# Notebook: an 85-residue minibinder against a cupin-domain protein

The target was a cupin type-2 domain-containing protein from Pseudomonadota.

Target sequence: MSDCKNHENTCNAKKGTHFTAYESGSRKDWPAHTVELPGLGEIPGKHFLKAMLGFTGCEISINSMASGAGMPIYHQHQQNEEIYIFIQGKGQLQVDGEVIVVQEGTIVRIAPNGERTWRNNSNEPLLYIIVQVRENSLNQYGLGDAKVPDKAVVWPS
Starting binder sequence: GSVIRRASRLLTKLLREIIENEDNEDGQKEAIRKFFDSDELKEVLKELEENPEFKSNSVFQVLKKFQGKEPDDILEYLDFFLQTF

Predicted structure:
């Protein structure tokens, strides 16, 4: 295995007791991300973060879809909602037959039963992040989840 | 009809069967073997390969990656494909 092109969770990561920090590179590097599948070779334009960083509450993928490409089927989820965050390029997302033009800054939440597919009908790469998380799972947040240590903030030199 | 629509229908049918057999890996592998042995798929793939306009088509690209592969490898790819959701 070369250069951690698969979903190995220790490559290119800085770890502390309560964190893992991973450098995914600049957006120009995203089309070169791959997932290696034995017997089928490398699949470009996709990188899963859950295993790499140790997520327990969601999956996040970093995605690049080439010009003219698209998802070949519709699909839904049973329990998970998804948030699509489009950061570069343009394309189309279809949910329950309704077409949404997507571009840099478009954010779409899709409920589990939403029948979706999407494509890059442009001539440049479409870059996006997908967050997959169980619907109704954020039950403790804000003041209900925060603690404030008794110490002043200090930044080294 | 449209060869792309036929290809999409065939892929959809396979994925639905694999999901229906989620607790039965042998059934999933058998569904994959039957899918790639079918005359309909062979006709669809031949038609797609013969027409350059479909060279970059996403359904065709998925089906091409499966040609000549073992069911275990195809199942792993389909699991990956579903994770892109």
């Amino acid at each position: 295995m070369s250069d951690c092109k698969n979903h190995e969770n220790t490559c290119n990561a800085k770890k502390g007791t309560h964190f893992t920090a991973y450098e995914s590179g600049s957006r120009k590097d995203w089309p070169a991300h791959t997932v290696e599948l034995p017997g089928l070779g490398e699949i470009p334009g996709k990188h899963f973060l859950k295993a790499m960083l140790g997520f327990t509450g969601c999956e996040i993928s970093i995605n690049s879809m080439a010009s003219g490409a698209g998802m070949p089927i519709y699909h839904q989820h049973q329990q998970n909602e998804e948030i699509y965050i489009f950061i570069q390029g343009k394309g189309q997302l279809q949910v329950d037959g309704e077409v949404i033009v997507v571009q840099e800054g478009t954010i779409v939440r899709i409920a589990p039963n939403g029948e979706r597919t999407w494509r890059n009908n442009s001539n440049e790469p479409l870059l996006y992040i997908i967050v997959q998380v169980r619907e109704n799972s954020l039950n403790q947040y804000g003041l209900g989840d925060a603690k404030v240590p008794d110490k002043a903030v200090v930044w080294p030199s | 009809g449209s060869v792309i629509r036929r290809a999409s229908r065939l892929l959809t049918k396979l994925l639905r069967e694999i999901i229906e057999n989620e607790d039965n890996e042998d059934g999933q592998k058998e569904a994959i073997r039957k899918f790639f042995d079918s005359d309909e798929l062979k006709e669809v793939l031949k038609e797609l390969e013969e027409n350059p306009e479909f060279k970059s088509n996403s359904v065709f690209q998925v089906l091409k990656k499966f040609q000549g592969k073992e069911p275990d490898d195809i199942l792993e790819y389909l699991d990956f494909f579903l994770q892109t959701f």

Every structure and every effect on binding described here was computed, not measured at the bench.

Round 1. The parent, meaning the running best, was the starting design. The edits were L to F at position 45 in helix 3 and T to H at position 84 in the C-terminal loop. L45 had no steady target contact; T84 sat against the target's K46. The pair ranked level with the parent, which stayed. F45 still touched nothing, and H84 moved to the target's F48. Binder F85 picked up K46 but let go of I73, so the contacts were probably traded more than added.

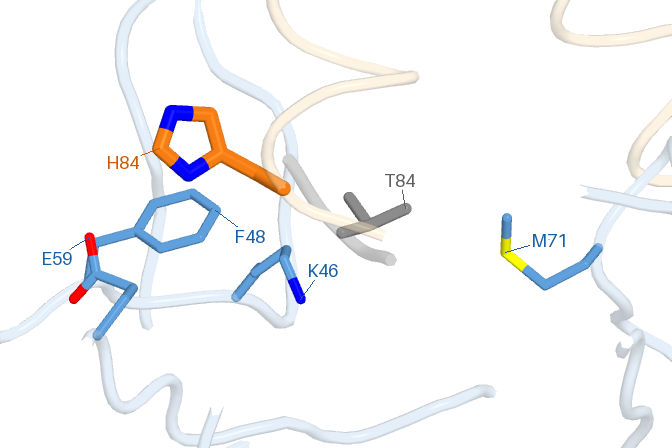
Close-up of T84H, old side chain gray, new one orange, with target residues K46, F48, E59 and M71 in blue. Here and below, any dashes link polar atoms that lie close in one sampled model; some don't hold up in repeat predictions, and the text doesn't count them.

Round 2. Three edits went in: K to Q at position 65 in helix 4, and F to M at 81 and Q to V at 83, both in helix 5. K65 had rested on the target's I43, F81 on M71, P72 and I73, and Q83 on F48. The calculation saw no real difference, and the parent was kept. Q65 and M81 only grazed the target, while V83 made a backbone H-bond to Q132. That new bond may have offset the thinner side-chain contacts.

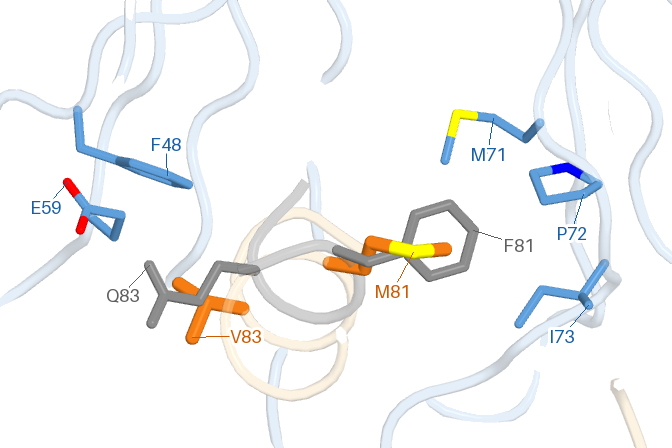
Close-up of F81M and Q83V, with target residues F48, E59, M71, P72 and I73.

Round 3. The edits were S to A at position 8 in helix 1, E to D at 76 in helix 5 and F to N at 85 in the end loop. The S8 side chain had H-bonded to the backbone of the target's P72, E76 had leaned on P38, and F85 had covered M71, I73 and H75. The result was a tie, so the parent remained. A8 and D76 lost their contacts. N85 gained an H-bond to K46 and backbone bonds to H75, H77 and E82. The polar gains at 85 may have paid for the losses elsewhere.

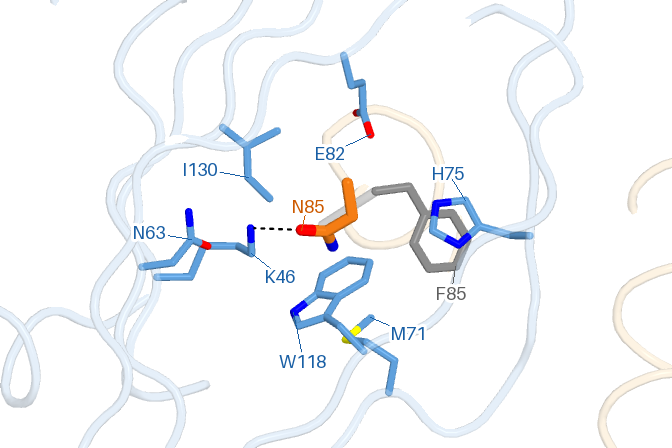
Close-up of F85N, with target residues K46, N63, M71, H75, E82, W118 and I130.

Round 4. The edits were V to I at position 62 in helix 4 and D to N at 73, where helix 5 begins. V62 had brushed the target's P72, and D73 had brushed P38, G39 and L40. The calculation favored neither version, and the parent stood. I62 now rested on P72 and N73 on G39. Both contacts were firmer but small, which may be why they counted for little.

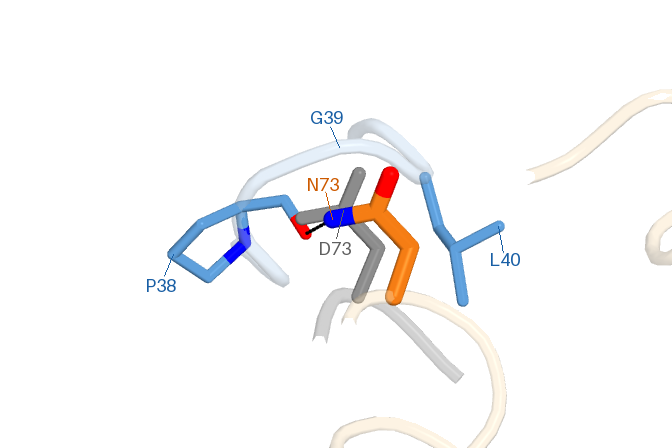
Close-up of D73N, with target residues P38, G39 and L40.

Round 5. Two helix 5 edits were tried: E to K at position 76 and Y to F at 77. E76 had lain on the target's P38, and Y77 on L37, L40 and I43. Predicted binding was essentially unchanged, and the parent carried on. K76 just skimmed P38, while F77 kept L37 and L40 but not I43. F retains the aromatic ring of Y, which probably preserved most of that greasy contact.

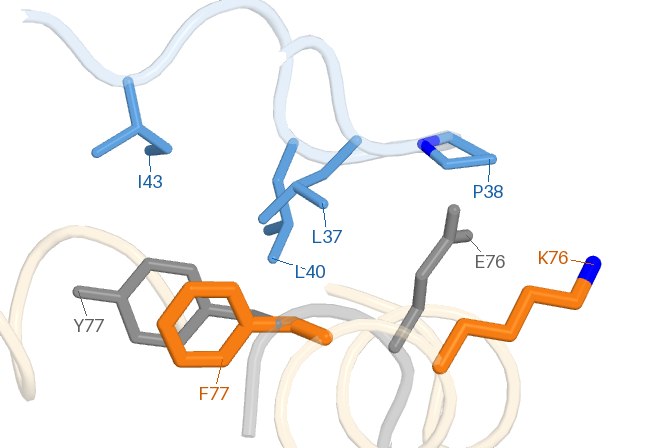
Close-up of Y77F and E76K, with target residues L37, P38, L40 and I43.

Round 6. The edits were L to Y at position 15 in helix 1, and F to W at 80 and F to Y at 81 in helix 5. L15 had touched the target's I73. F80 had filled a patch of V35, L37, I43, K46 and F48, and F81 had covered M71, P72 and I73. The trio ranked about even with the parent, which was retained. Y15 held I73 and W80 held its whole patch, but Y81 kept only M71. One large aromatic side chain seemingly replaced another at 80 without trouble.

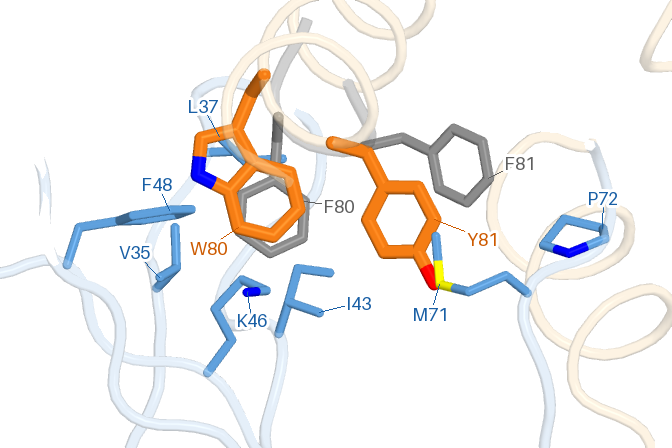
Close-up of F80W and F81Y, with target residues V35, L37, I43, K46, F48, M71 and P72.

Round 7. The edits were S to F at position 8 and F to L at 80. In the parent, the S8 side chain H-bonded to the backbone of the target's P72, and F80 filled the V35, L37, I43, K46 and F48 patch. This pair ranked worse, and the parent was kept. The model gave no trustworthy placement for the new side chains, so contacts cannot explain the drop or say which edit caused it.

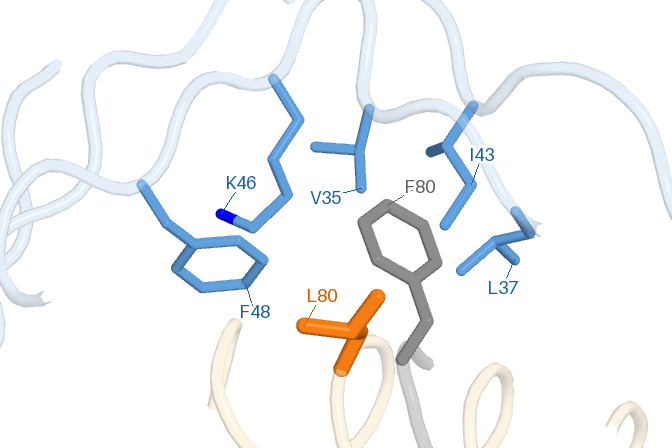
Close-up of F80L, with target residues V35, L37, I43, K46 and F48.

Round 8. The edits were F to M at position 81, T to N at 84 and F to S at 85. F81 had covered the target's M71, P72 and I73; T84 had touched K46; F85 had lain on M71, I73 and H75, with a backbone H-bond to H77. The calculation strongly favored the trio, and it became the new parent. M81 kept all three of its contacts. The N84 side chain H-bonded to S61, while its backbone bonded to K46. The backbone of S85 bonded to H75, H77, E82 and R116. A likely reason is that small polar residues let the chain end join this polar network, though no single edit was isolated.

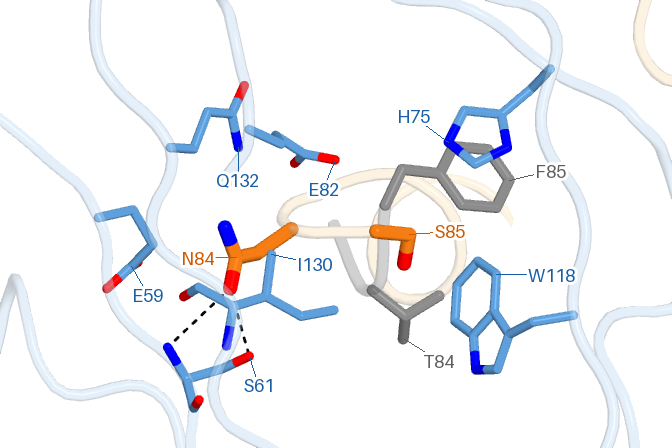
Close-up of F85S and T84N, with target residues E59, S61, H75, E82, W118, I130 and Q132.

Round 9. The edits were S to D at position 56 in a loop, D to S at 73 and N to Y at 84. S56 had only skimmed the target's G68, D73 had rested on P38, and N84 had held S61 through its side chain and K46 through its backbone. The trio was predicted to destabilize the complex severely, so the parent stayed. S73 gained a side-chain H-bond to the backbone of P38, but Y84 kept only F48 and E59, and S85 lost its backbone bonds to E82 and R116. Y lacks the amide of N and is much bulkier, which may have cost the H-bonds.

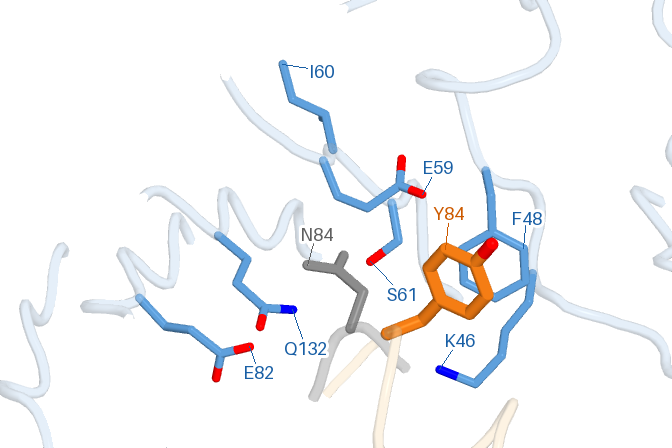
Close-up of N84Y, with target residues K46, F48, E59, I60, S61, E82 and Q132.

Round 10. The edits were S to E at position 8 and Q to R at 83. S8 had merely grazed the target's P72; Q83 had lain on F48, with a backbone H-bond to Q132. The pair ranked better and became the parent. E8 now rested firmly on P72, and R83 kept both of Q83's contacts. The longer side chain at 8 may have helped by reaching P72, but the two edits were not separated.

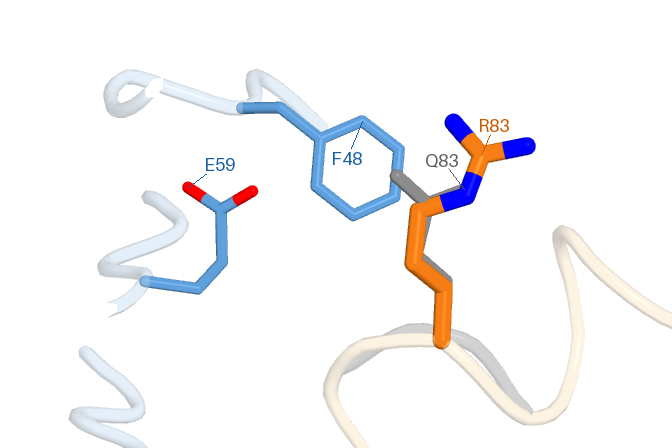
Close-up of Q83R, with target residues F48 and E59.

Round 11. The edits were K to M at position 65 and N to Q at 84. K65 had touched the target's I43, and the N84 side chain had H-bonded to S61. The calculation disfavored the pair, and the parent held. M65 shifted to L40. Q84 still bonded to S61 and added side-chain bonds to the backbone of E59 and I130. The contacts therefore do not account for the loss.

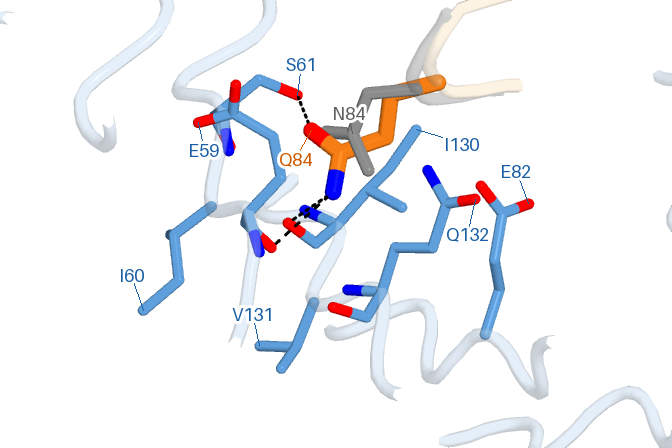
Close-up of N84Q, with target residues E59, I60, S61, E82, I130, V131 and Q132.

Round 12. The edits were E to K at position 8, S to Q at 58 in helix 4 and E to Q at 76. E8 had rested on the target's P72, the S58 side chain had H-bonded to the backbone of G70, and E76 had touched P38. Binding was predicted to be greatly impaired, and the parent was kept. Q58 held its bond and added A69, and Q76 held P38. K8, however, only skimmed P72, and R83 lost its backbone bond to Q132. Those two losses may have contributed.

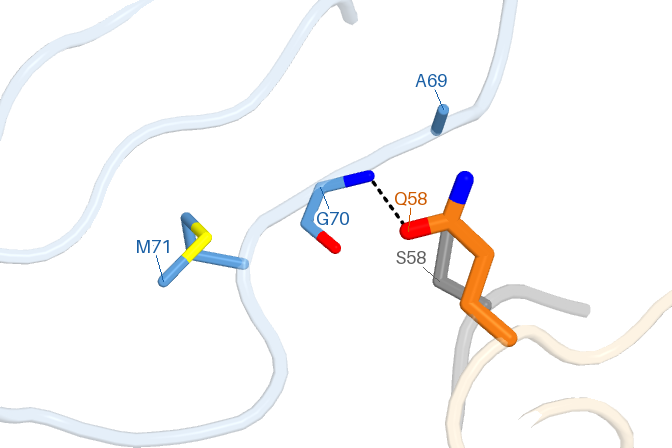
Close-up of S58Q, with target residues A69, G70 and M71.

Round 13. The edits were E to D at position 8, V to Y at 59 in helix 4 and N to W at 84. E8 and V59 had both lain on the target's P72, and N84 had bonded to S61 and K46. The trio ranked far worse, leaving the parent in place. No reliable placement emerged for the new side chains. Y and W are much larger than V and N, so crowding is a plausible cause, though unproven.

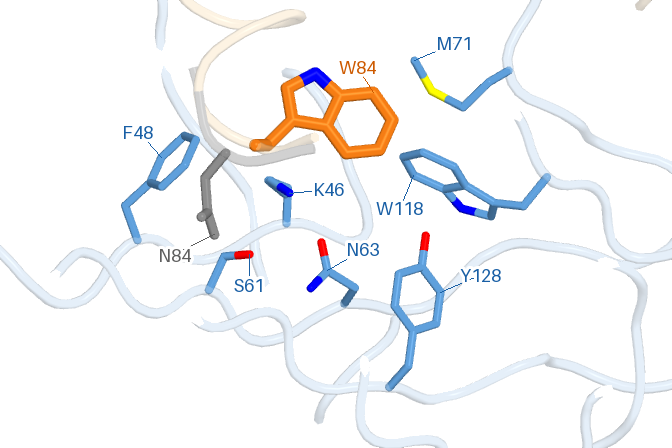
Close-up of N84W, with target residues K46, F48, S61, N63, M71, W118 and Y128.

Round 14. The edits were F to L at position 36 in helix 2, K to R at 65 and D to H at 73. F36 had no steady target contact, K65 had rested on the target's I43, and D73 had only brushed P38, G39 and L40. The set was predicted to improve binding and became the parent. L36 still touched nothing, R65 stayed on I43, and H73 settled on P38 and G39. The larger side chain at 73 may have helped, but the share of each edit is unknown.

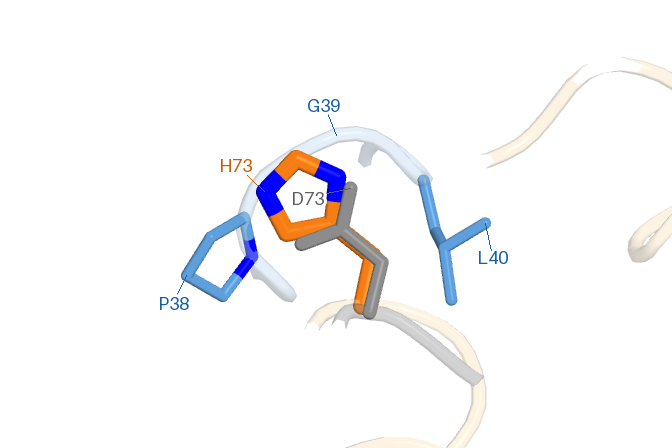
Close-up of D73H, with target residues P38, G39 and L40.

Round 15. The edits were E to P at position 8, Y to I at 77 and R to K at 83. E8 had rested on the target's P72, Y77 on L37 and L40, and R83 on F48, with a backbone H-bond to Q132. The calculation disfavored the trio heavily, and the parent remained. P8 just grazed P72, I77 kept only L40, and K83 kept everything R83 had. P fits poorly within a helix, which may be part of the cause.

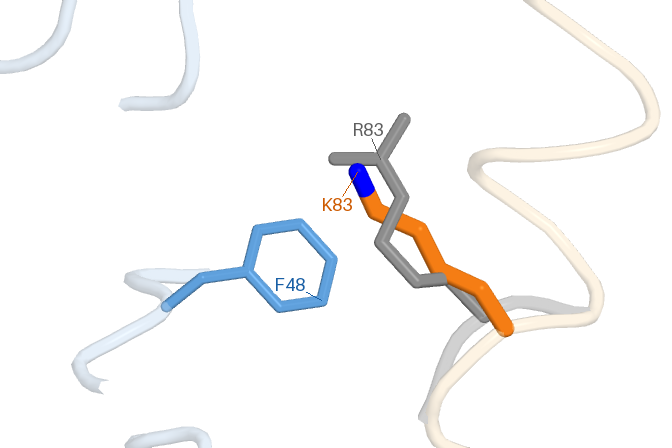
Close-up of R83K, with target residue F48.

Round 16. The edits were E to D at position 8 and K to F at 69, in the loop before helix 5. E8 had rested on the target's P72 and K69 on L40. The complex was predicted to be much less stable, and the parent stayed. D8 only skimmed P72. F69 still met L40, but R65 lost I43, and H73 and E76 both lost P38. The bulky F may have disturbed its neighbors.

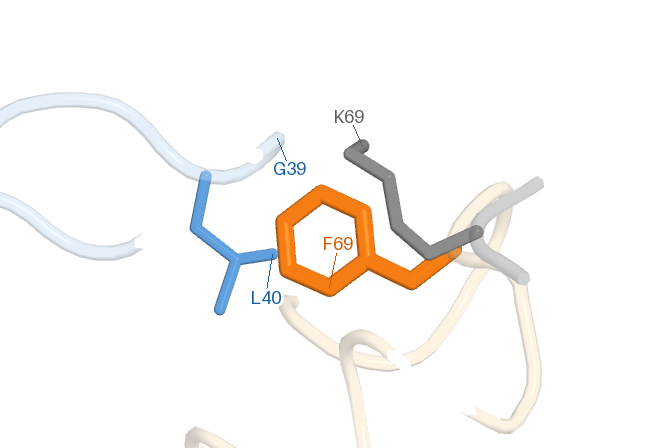
Close-up of K69F, with target residues G39 and L40.

Round 17. The edits were I to V at position 19 in helix 1 and F to L at 80. I19 had no steady target contact; F80 had filled the target's V35, L37, I43, K46 and F48 patch. The pair ranked on a par with the parent, which was retained. V19 still touched nothing, and L80 lost only K46 from the patch. L is still greasy, which probably kept most of the contact.

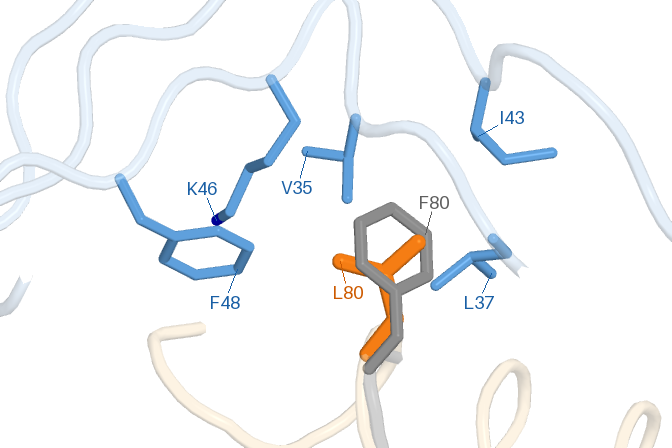
Close-up of F80L, with target residues V35, L37, I43, K46 and F48.

Round 18. The edits were E to Q at position 8 and D to G at 23, in the loop after helix 1. E8 had rested on the target's P72, and D23 had no steady contact. The result was no clear change, so the parent stood. Q8 only brushed P72 and I73, but L11 gained P72 and the N84 side chain gained an H-bond to E82. Q is close to E in size, which may be why the swap was tolerated.

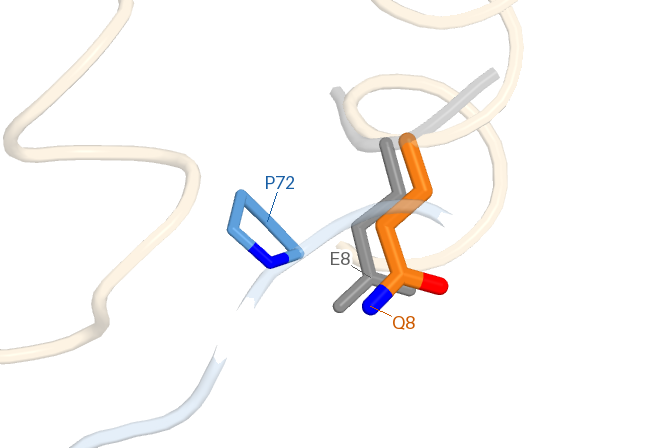
Close-up of E8Q, with target residue P72.

The overall best was the parent set in round 14, predicted to bind far better than the starting design. It carried S8E, F36L, K65R, D73H, F81M, Q83R, T84N and F85S.

Final binder sequence: GSVIRRAERLLTKLLREIIENEDNEDGQKEAIRKFLDSDELKEVLKELEENPEFKSNSVFQVLKRFQGKEPDHILEYLDFMLRNS

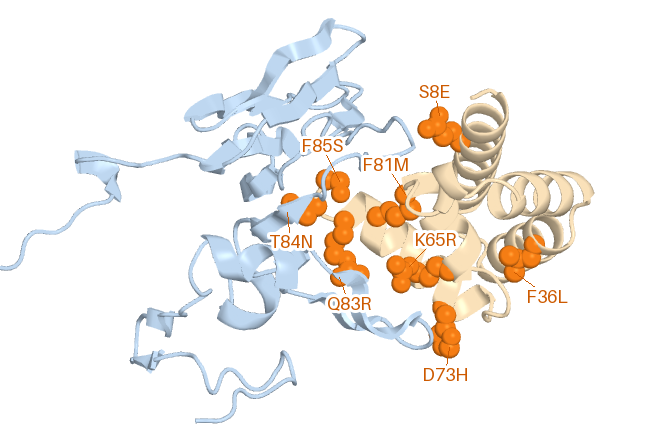
The whole final complex, target pale blue and binder pale orange, with side chains that differ from the start as orange spheres.

What this target wants, as far as the predictions go, is a greasy helix face and a small, polar chain end. Position 80 is the greasy center, lying on the target's V35, L37, I43, K46 and F48. F and W served equally there, and L tied in one pairing but sat in a losing one in another. Position 77 favors an aromatic, Y or F; I appeared only in a heavy loss. At 81, F, M and Y were all tolerated, and M is in the final design.

The end loop saw the largest gain, when N84 and S85 arrived together with M81. M81 had brought no gain in round 2, in other company, so the two loop residues are the likelier source. N84 suits the polar spot around the target's S61, where Y, W and even Q all came with losses. S85 works through its backbone, so a small residue seems enough.

Around the edge, E at position 8 is favored against the target's P72. Q tied, while K, D and P appeared only in heavy losses, always beside other edits. R at 65 and 83 and H at 73 came with gains, but none was tested alone. The predictions favor avoiding bulky aromatics at 84, and they advise caution with F at 69, Y at 59 and Q at 58, each seen only once and in mixed company.